User: What is the target?

Reply: It is pathogenesis-related leaf protein 4-like, from the Pentapetalae group of flowering plants.

User: Where does this 84-residue minibinder sit on it?

Target: MDILKTTFIVFVVLAMAHSSLAQNTPKDIVIVHNKARAEVGVPLPPLKWNDTLASYAHDYATTKLAECKLVHSDGPYGENLAMGYGEFSAVDAVNLWVGEKPNYEYATNSCKSGMCGHYTQVVWRNTLQVGCARLKCQNGEAWFVSCNYYPPGNYIGERPY

Starting binder: MEELKLDKNEKGEQILEFEGKTYVLIMISSAKNVAENKTESVYYAKDSKGNVALEVFIETFKNGEIKVRAKEADELFEELFKKQ

Predicted starting complex, target first:
């Protein structure tokens, strides 16, 4: 095996490892939010990361790790919560939320199956900022993911866009 | 979606009674509606053998009203939450 083939294999492995490790960064989280926002069929402002929202999410999630139960905070922000096992990433949480898209019926502004409220917050037009935290629960098997949004979305009766 | 009943077991775990079967519910996601203080929560439901059998949707309203819906877990959902 010549040095050129070895360099290629290492580059592919590093690229894959980087992609796997990069599923939890602010950049990764913003990218997957903005992909969903770009796909609604009308222009939406892209979300920007906000460190104050991320710190809020972190501090709140830290108080929940003993029980590892998804209880909403009592703050002024929009909030999506998720829990998962194994290598449950922040991007996995966002994909779980965006996975509600097929349930949402825009023409009637209704949820035709399952739930839609995680998706509608992700694509909420007037929401401009997001901040998230991903922390391991004390049981060691689950990850607690919290994202907070400002301005909040999901006003009952309003279309997300 | 008929005769869905929420309760708690002796361990304090949330359970769902449906068609003579008991399921333990584990919340996996929740979304907040700020203006109405409504939450929309998604759970997986384990049957008595520990298998992930249902996806359960609960809306909790500020006035104390609760709406519960369920569907059979599909293969992708089962894989995400099965005990390894």
């Amino acid at each position: 095996m010549d040095i050129l083939k070895t360099t290629f294999i290492v580059f592919v492995v590093l690229a894959m490892a980087h992609s796997s490790l990069a599923q939890n960064t602010p950049k990764d989280i913003v990218i997957v939010h903005n992909k969903a926002r770009a796909e609604v069929g009308v222009p939406l402002p892209p979300l920007k990361w906000n460190d104050t929202l991320a710190s809020y999410a972190h501090d709140y999630a830290t108080t929940k790790l003993a029980e590892c139960k998804l209880v909403h905070s009592d703050g002024p922000y929009g909030e999506n919560l998720a829990m998962g096992y194994g290598e449950f990433s922040a991007v996995d949480a966002v994909n779980l939320w965006v996975g509600e898209k097929p349930n949402y019926e825009y023409a009637t502004n209704s949820c035709k199956s399952g739930m839609c409220g995680h998706y509608t917050q992700v694509v909420w037009r007037n929401t401009l900022q997001v901040g998230c935290a991903r922390l391991k629960c004390q049981n060691g098997e689950a990850w607690f993911v919290s994202c907070n949004y400002y301005p909040p979305g999901n006003y009952i009766g309003e279309r997300p866009y | 979606m008929e005769e869905l009943k929420l309760d708690k077991n002796e361990k304090g775990e949330q359970i769902l009674e449906f068609e003579g079967k008991t399921y333990v519910l584990i919340m996996i996601s929740s979304a907040k509606n700020v203006a109405e203080n409504k939450t929309e929560s998604v759970y997986y439901a384990k049957d008595s053998k520990g298998n992930v059998a249902l996806e359960v949707f609960i809306e909790t309203f500020k006035n104390g009203e609760i709406k519960v819906r369920a569907k059979e877990a599909d293969e992708l959902f089962e894989e995400l939450f099965k005990k390894q």

Reply: The binder's strand 3 pairs with the target strand running from E79 to M83, near target histidines H72 and H118. Neighboring parts reach the target loops carrying Y85, M115 and N154. Every structure and binding effect here comes from computation, not measurement.

User: What happens with K32F and A35D in the binder?

Reply: Predicted binding is weaker. K32, on strand 3, lies against target H72 and E79 and hydrogen-bonds to the backbone of target S73, G75 and Y77. Loop residue A35 touches target Y155. Phenylalanine cannot make those side-chain bonds, a possible cost, but the candidate's placement is too uncertain to check.

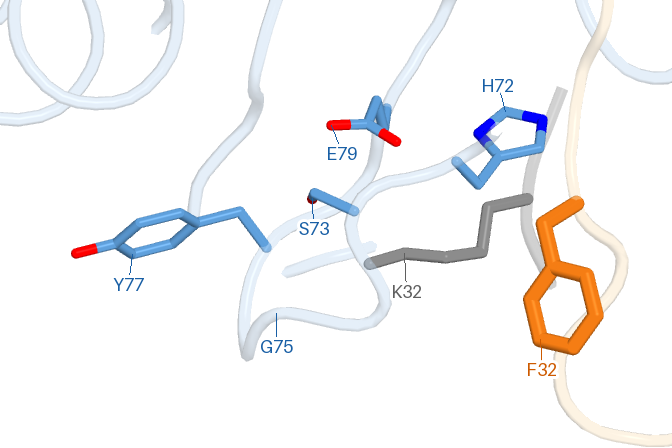
K32F near target H72, S73, G75, Y77 and E79, with the old side chain gray, the new one orange and target residues blue. The close-ups each come from a single predicted structure, whose polar contacts are dashed; the text follows the consensus of the predictions, so the two can differ.

User: What about N33K with F81Y?

Reply: The pair is predicted to diminish binding. Originally, loop residue N33 rests on target N154, and F81, in the binder's helix, on target Y85. The substitutions add a charge and a hydroxyl, but no reliable complex emerges to show which matters.

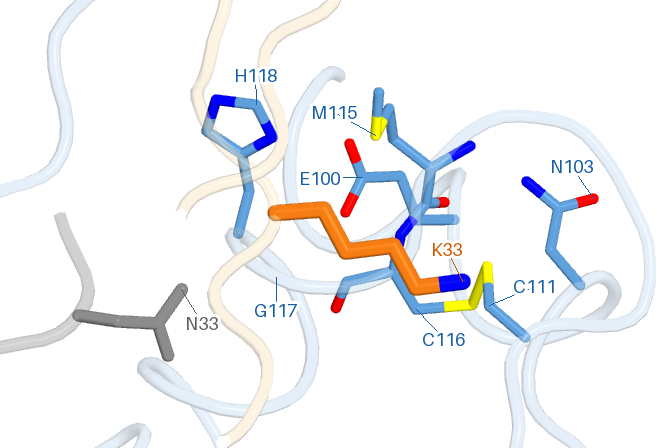
N33K, laid onto the earlier design's pose, near target E100, M115 and H118.

User: And Y44V with R69Y?

Reply: Binding is weaker in the prediction. Y44, on strand 4, contacts and hydrogen-bonds to target Y85, while R69, on strand 6, bonds to the target's G114 backbone. Valine lacks the ring and hydroxyl, and tyrosine lacks arginine's flexible reach. Either could matter, though the new arrangement is unresolved.

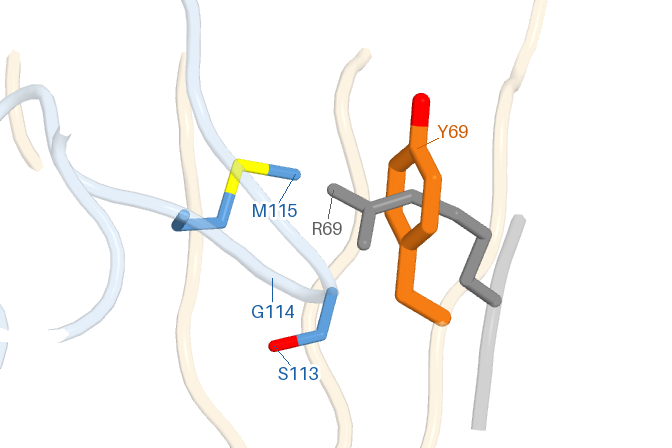
R69Y beside target S113, G114 and M115.

User: How do S29Y and S30A fare?

Reply: They are predicted to diminish binding. On strand 3, S29 sits against target A82 and H118, and S30 hydrogen-bonds to target H72. Tyrosine may crowd the strand pairing, and alanine removes a hydroxyl. With no dependable binding geometry, both explanations remain inferences.

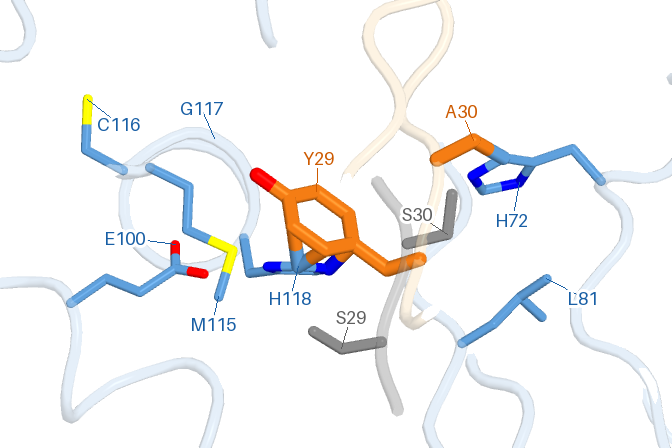
S29Y and S30A near target H72, L81 and H118.

User: What do A31T and V34A do?

Reply: Predicted binding is much stronger. On strand 3, T31 keeps alanine's backbone bonds to target H72 and H118 and adds hydrogen bonds to target N80 and the E79 backbone. Its small, hydroxyl-bearing side chain appears to suit this polar spot. In the loop, A34 touches target P76, whereas valine touched P152. The credit cannot be divided, and both carry forward in the best design so far.

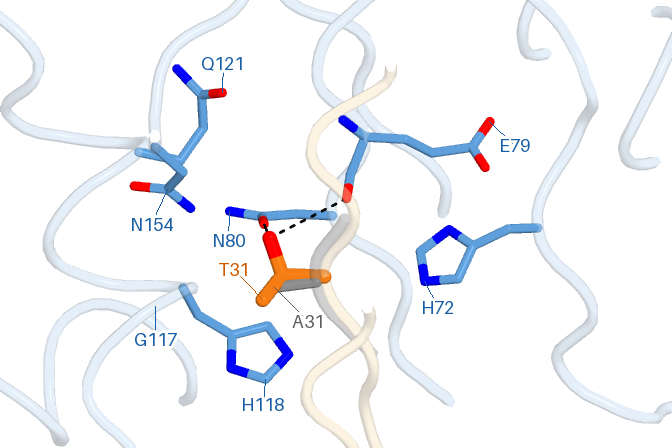
A31T among target H72, E79, N80 and H118.

User: What if S29A and N33T are added?

Reply: They are predicted to boost binding. A29 stays against target H118, as serine did. T33 gives up asparagine's bonds to the target's G153 and N154 backbone but lies against both N154 and I156, whose hydrocarbon suits threonine's methyl group. Binder A34 gains a backbone bond to target N154 and contact with Y155, suggesting a better-seated loop. This becomes the best design so far, and further candidates start from it.

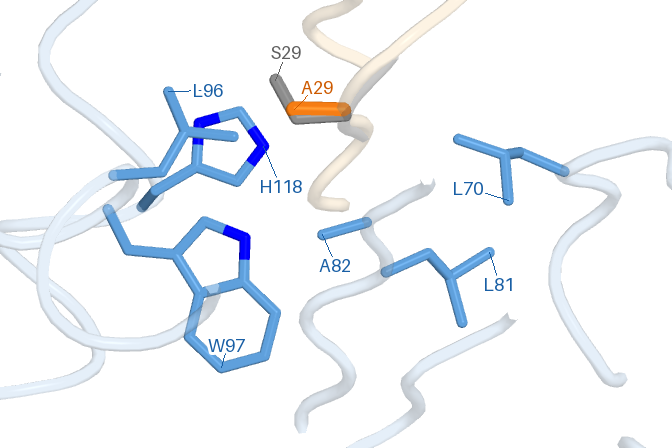
S29A near target A82, W97 and H118.

User: How does S41D with R69Y compare?

Reply: Predicted binding is far weaker. Position 41, on strand 4, only grazes target M115 with either side chain. Y69 lies against target S113 and G114 but loses arginine's bond to the G114 backbone. Binder K83 also loses its salt bridge to target E141. These lost polar links may contribute.

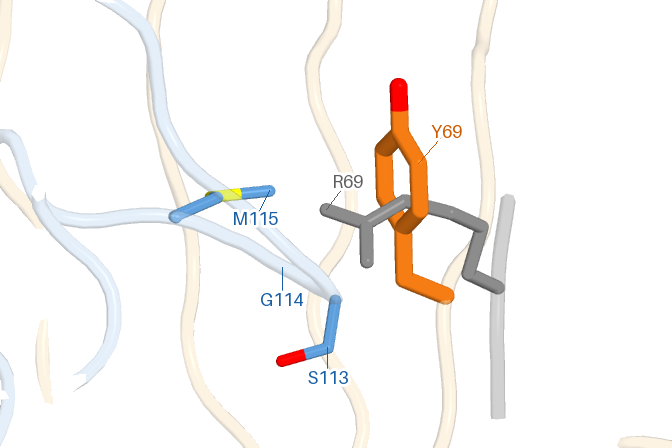
R69Y near target S113, G114 and M115.

User: And A35E with K71R?

Reply: Predicted binding is essentially unchanged, so neither is kept. Neither loop residue A35 nor K71, on strand 6, has a steady target contact. E35 just brushes target Y155, and R71 skims target N103, S113 and G114, suggesting that both are peripheral. Binder Y44 loses its contacts with target Y85 at no evident net cost.

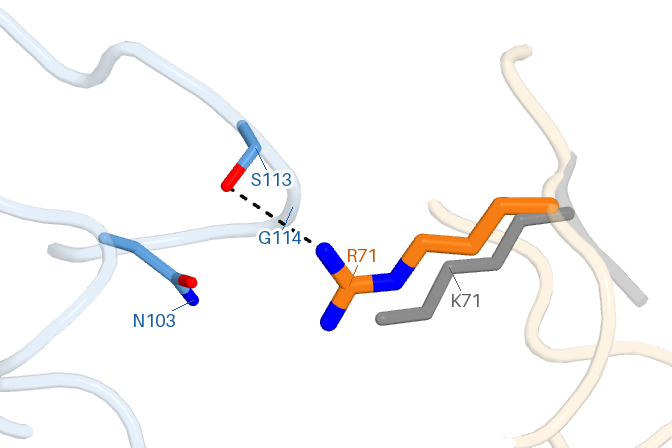
K71R near target N103, S113 and G114.

User: What comes of T31N and T33D?

Reply: They are predicted to diminish binding sharply. N31 retains threonine's contacts and adds hydrogen bonds to target N154 and the G117 backbone, while D33 still lies against target N154 and I156. The contacts do not explain the drop. Stripping water from an amide and a carboxylate may cost more than the extra bonds repay.

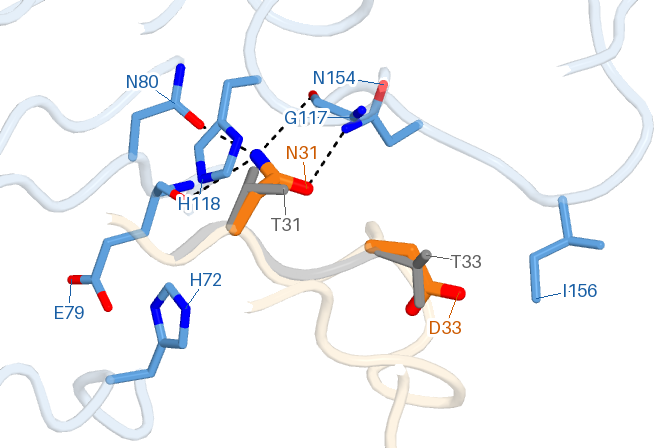
T31N and T33D among target E79, N80, G117, N154 and I156.

User: What about E36W with E40K?

Reply: Binding comes out much weaker in the prediction. In the loop, W36 removes a like-charge encounter with target D74 and lies against target H72, S73 and D74. On strand 4, however, K40 keeps contact with target M115 but loses glutamate's bond to the G117 backbone. Lysine cannot accept a hydrogen bond, which may outweigh any gain from tryptophan.

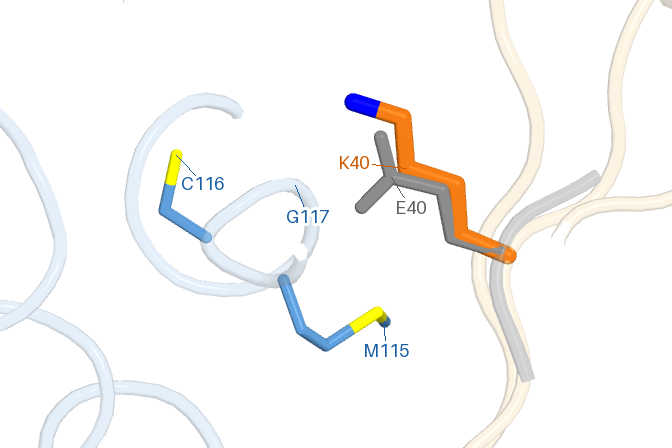
E40K beside target M115, C116 and G117.

User: And E36M with E40R?

Reply: Again, predicted binding is far weaker. M36 replaces the charge near target D74 and touches H72. R40 rests on target M115 and G117 without glutamate's backbone bond. That shared loss points toward a need for an acceptor at position 40, although both candidates also change E36.

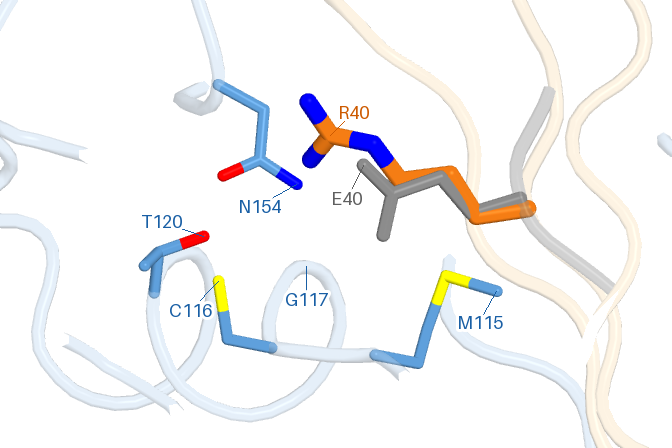
E40R near target M115, G117 and N154.

User: What is the effect of F57I and R69E?

Reply: The prediction is for much weaker binding. I57, on strand 5, still touches target G114 and M115, as phenylalanine did. E69 only skims target S113 and G114, and a carboxylate cannot donate arginine's hydrogen bond. Binder E59 also loses contact with target M115, so the hold on this loop seems to loosen.

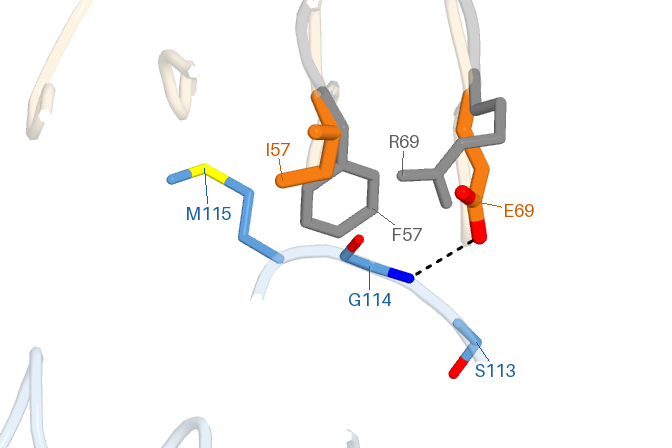
F57I and R69E beside target S113, G114 and M115.

User: How about M27I with A29S?

Reply: Predicted binding stays about level, and neither is adopted. On strand 3, I27 preserves methionine's nonpolar contact with target L70. S29 stays against target H118 and adds a hydrogen bond to it. Either small residue seems acceptable there, hinting that the earlier gain owed more to N33T, though no candidate isolates it.

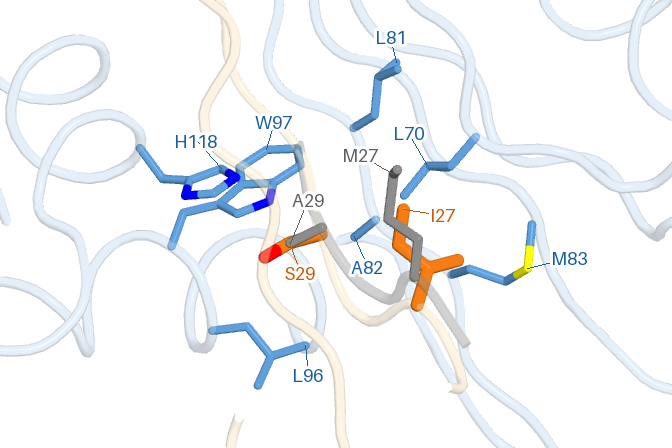
M27I and A29S near target L70, A82 and H118.

User: What does S41W with R69Y give?

Reply: It is predicted to diminish binding greatly. S41 only grazes target M115, and R69 bonds to the target's G114 backbone. Two bulky rings may fit poorly here, but the model cannot place this binder with confidence. Every candidate replacing R69 has lost ground, always alongside another substitution.

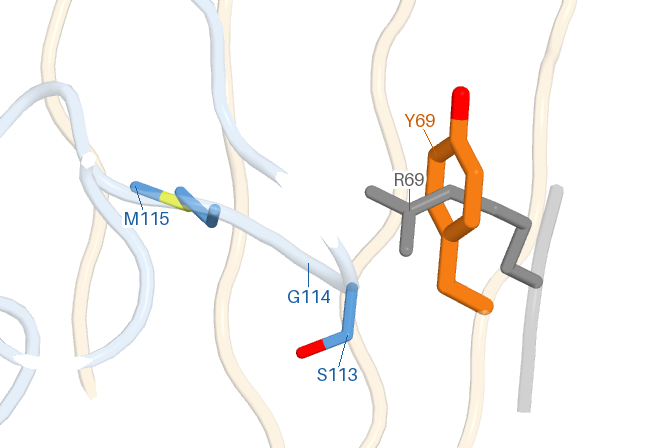
R69Y next to target S113, G114 and M115.

User: And I28M with F57S?

Reply: Predicted binding is substantially weaker. M28 keeps strand 3's backbone bond to target M83, which needs no particular side chain. S57 touches target M115 but no longer G114, and binder R69 loses its bond to G114. The phenyl ring may help hold this target loop in a way that small, polar serine cannot.

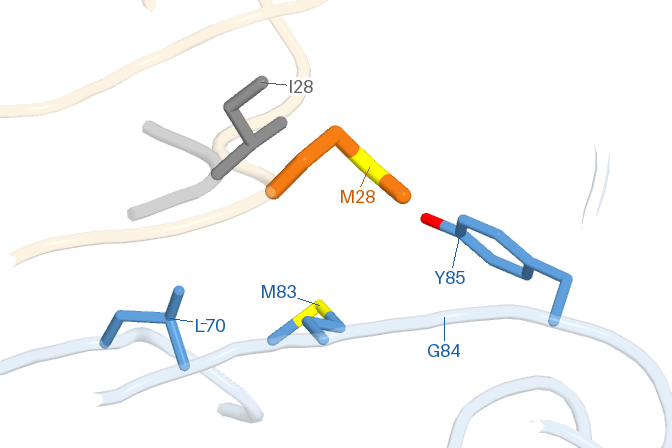
I28M near target L70, M83 and Y85.

User: What happens with S30L and E59L?

Reply: They are predicted to diminish binding markedly. S30 hydrogen-bonds to target H72 and pairs with the L81 backbone, while E59, on strand 5, rests on target M115. Leucine at 30 removes the hydroxyl, as alanine did, and adds bulk. That may matter, but the modelled complex is too uncertain to tell.

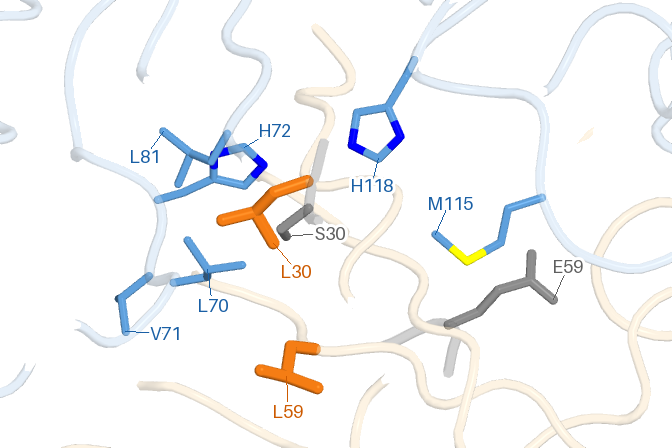
S30L and E59L near target H72, L81, M115 and H118.

User: How do K32Q and K83G fare?

Reply: Predicted binding is far weaker. Q32 still touches target H72 and gains a backbone bond to E79, but loses lysine's bond to the S73 backbone. G83, in the binder's tail, gives up contact with target Y85 and the salt bridge to E141. Binder A34 also slips from target N154 and Y155. Both positive charges may be useful near these target glutamates.

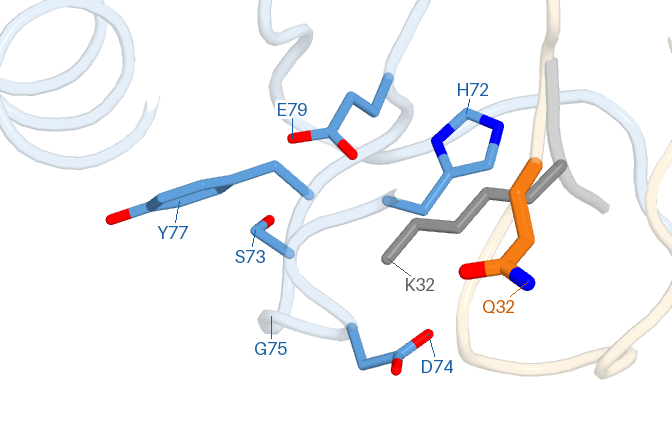
K32Q near target H72, S73 and E79.

User: What about V42E with E59M?

Reply: Much weaker binding is predicted. V42, on strand 4, and E59 both rest on target M115; afterward, E42 hardly reaches it and M59 has no steady target contact. A carboxylate is probably a poor substitute for valine against methionine. Binder A29 also loses contact with target H118, suggesting a wider shift.

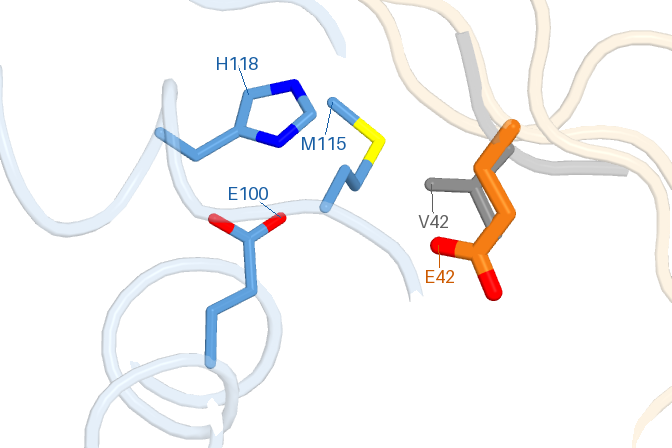
V42E near target E100, M115 and H118.

User: Which design is best overall?

Reply: The one carrying S29A, A31T, N33T and V34A. Its predicted binding is much stronger than the starting design's, and its interface is modelled with confidence.

Final binder: MEELKLDKNEKGEQILEFEGKTYVLIMIASTKTAAENKTESVYYAKDSKGNVALEVFIETFKNGEIKVRAKEADELFEELFKKQ

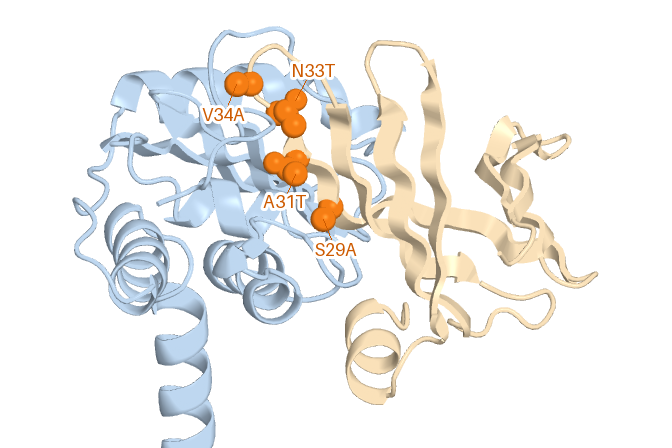
The final complex, with the target pale blue, the binder pale orange and side chains that differ from the start as orange spheres.

User: What does this target want from a binder?

Reply: The predictions favor a strand that pairs with the target's edge around L81 and M83. Along that binder strand, they favor a nonpolar residue at 27, alanine or serine at 29, serine at 30 for target H72, threonine at 31 for target E79 and N80, and lysine at 32. Binder T33 and A34 then fit compactly against target N154 to I156.

Around target G114 to G117, they favor nonpolar V42 and F57 on the binder, with E59 alongside and E40 and R69 bonding to the target backbone. Binder K83 offers a salt bridge to target E141, while the contacts of binder Y44 with target Y85 appear more dispensable.

They disfavor bulk at binder positions 29 and 30, positive charge at 40, negative charge at 33 or 42, and replacing F57 or R69. Extra hydrogen bonds alone do not ensure stronger predicted binding. Because the substitutions come in pairs, each single-position preference remains an inference.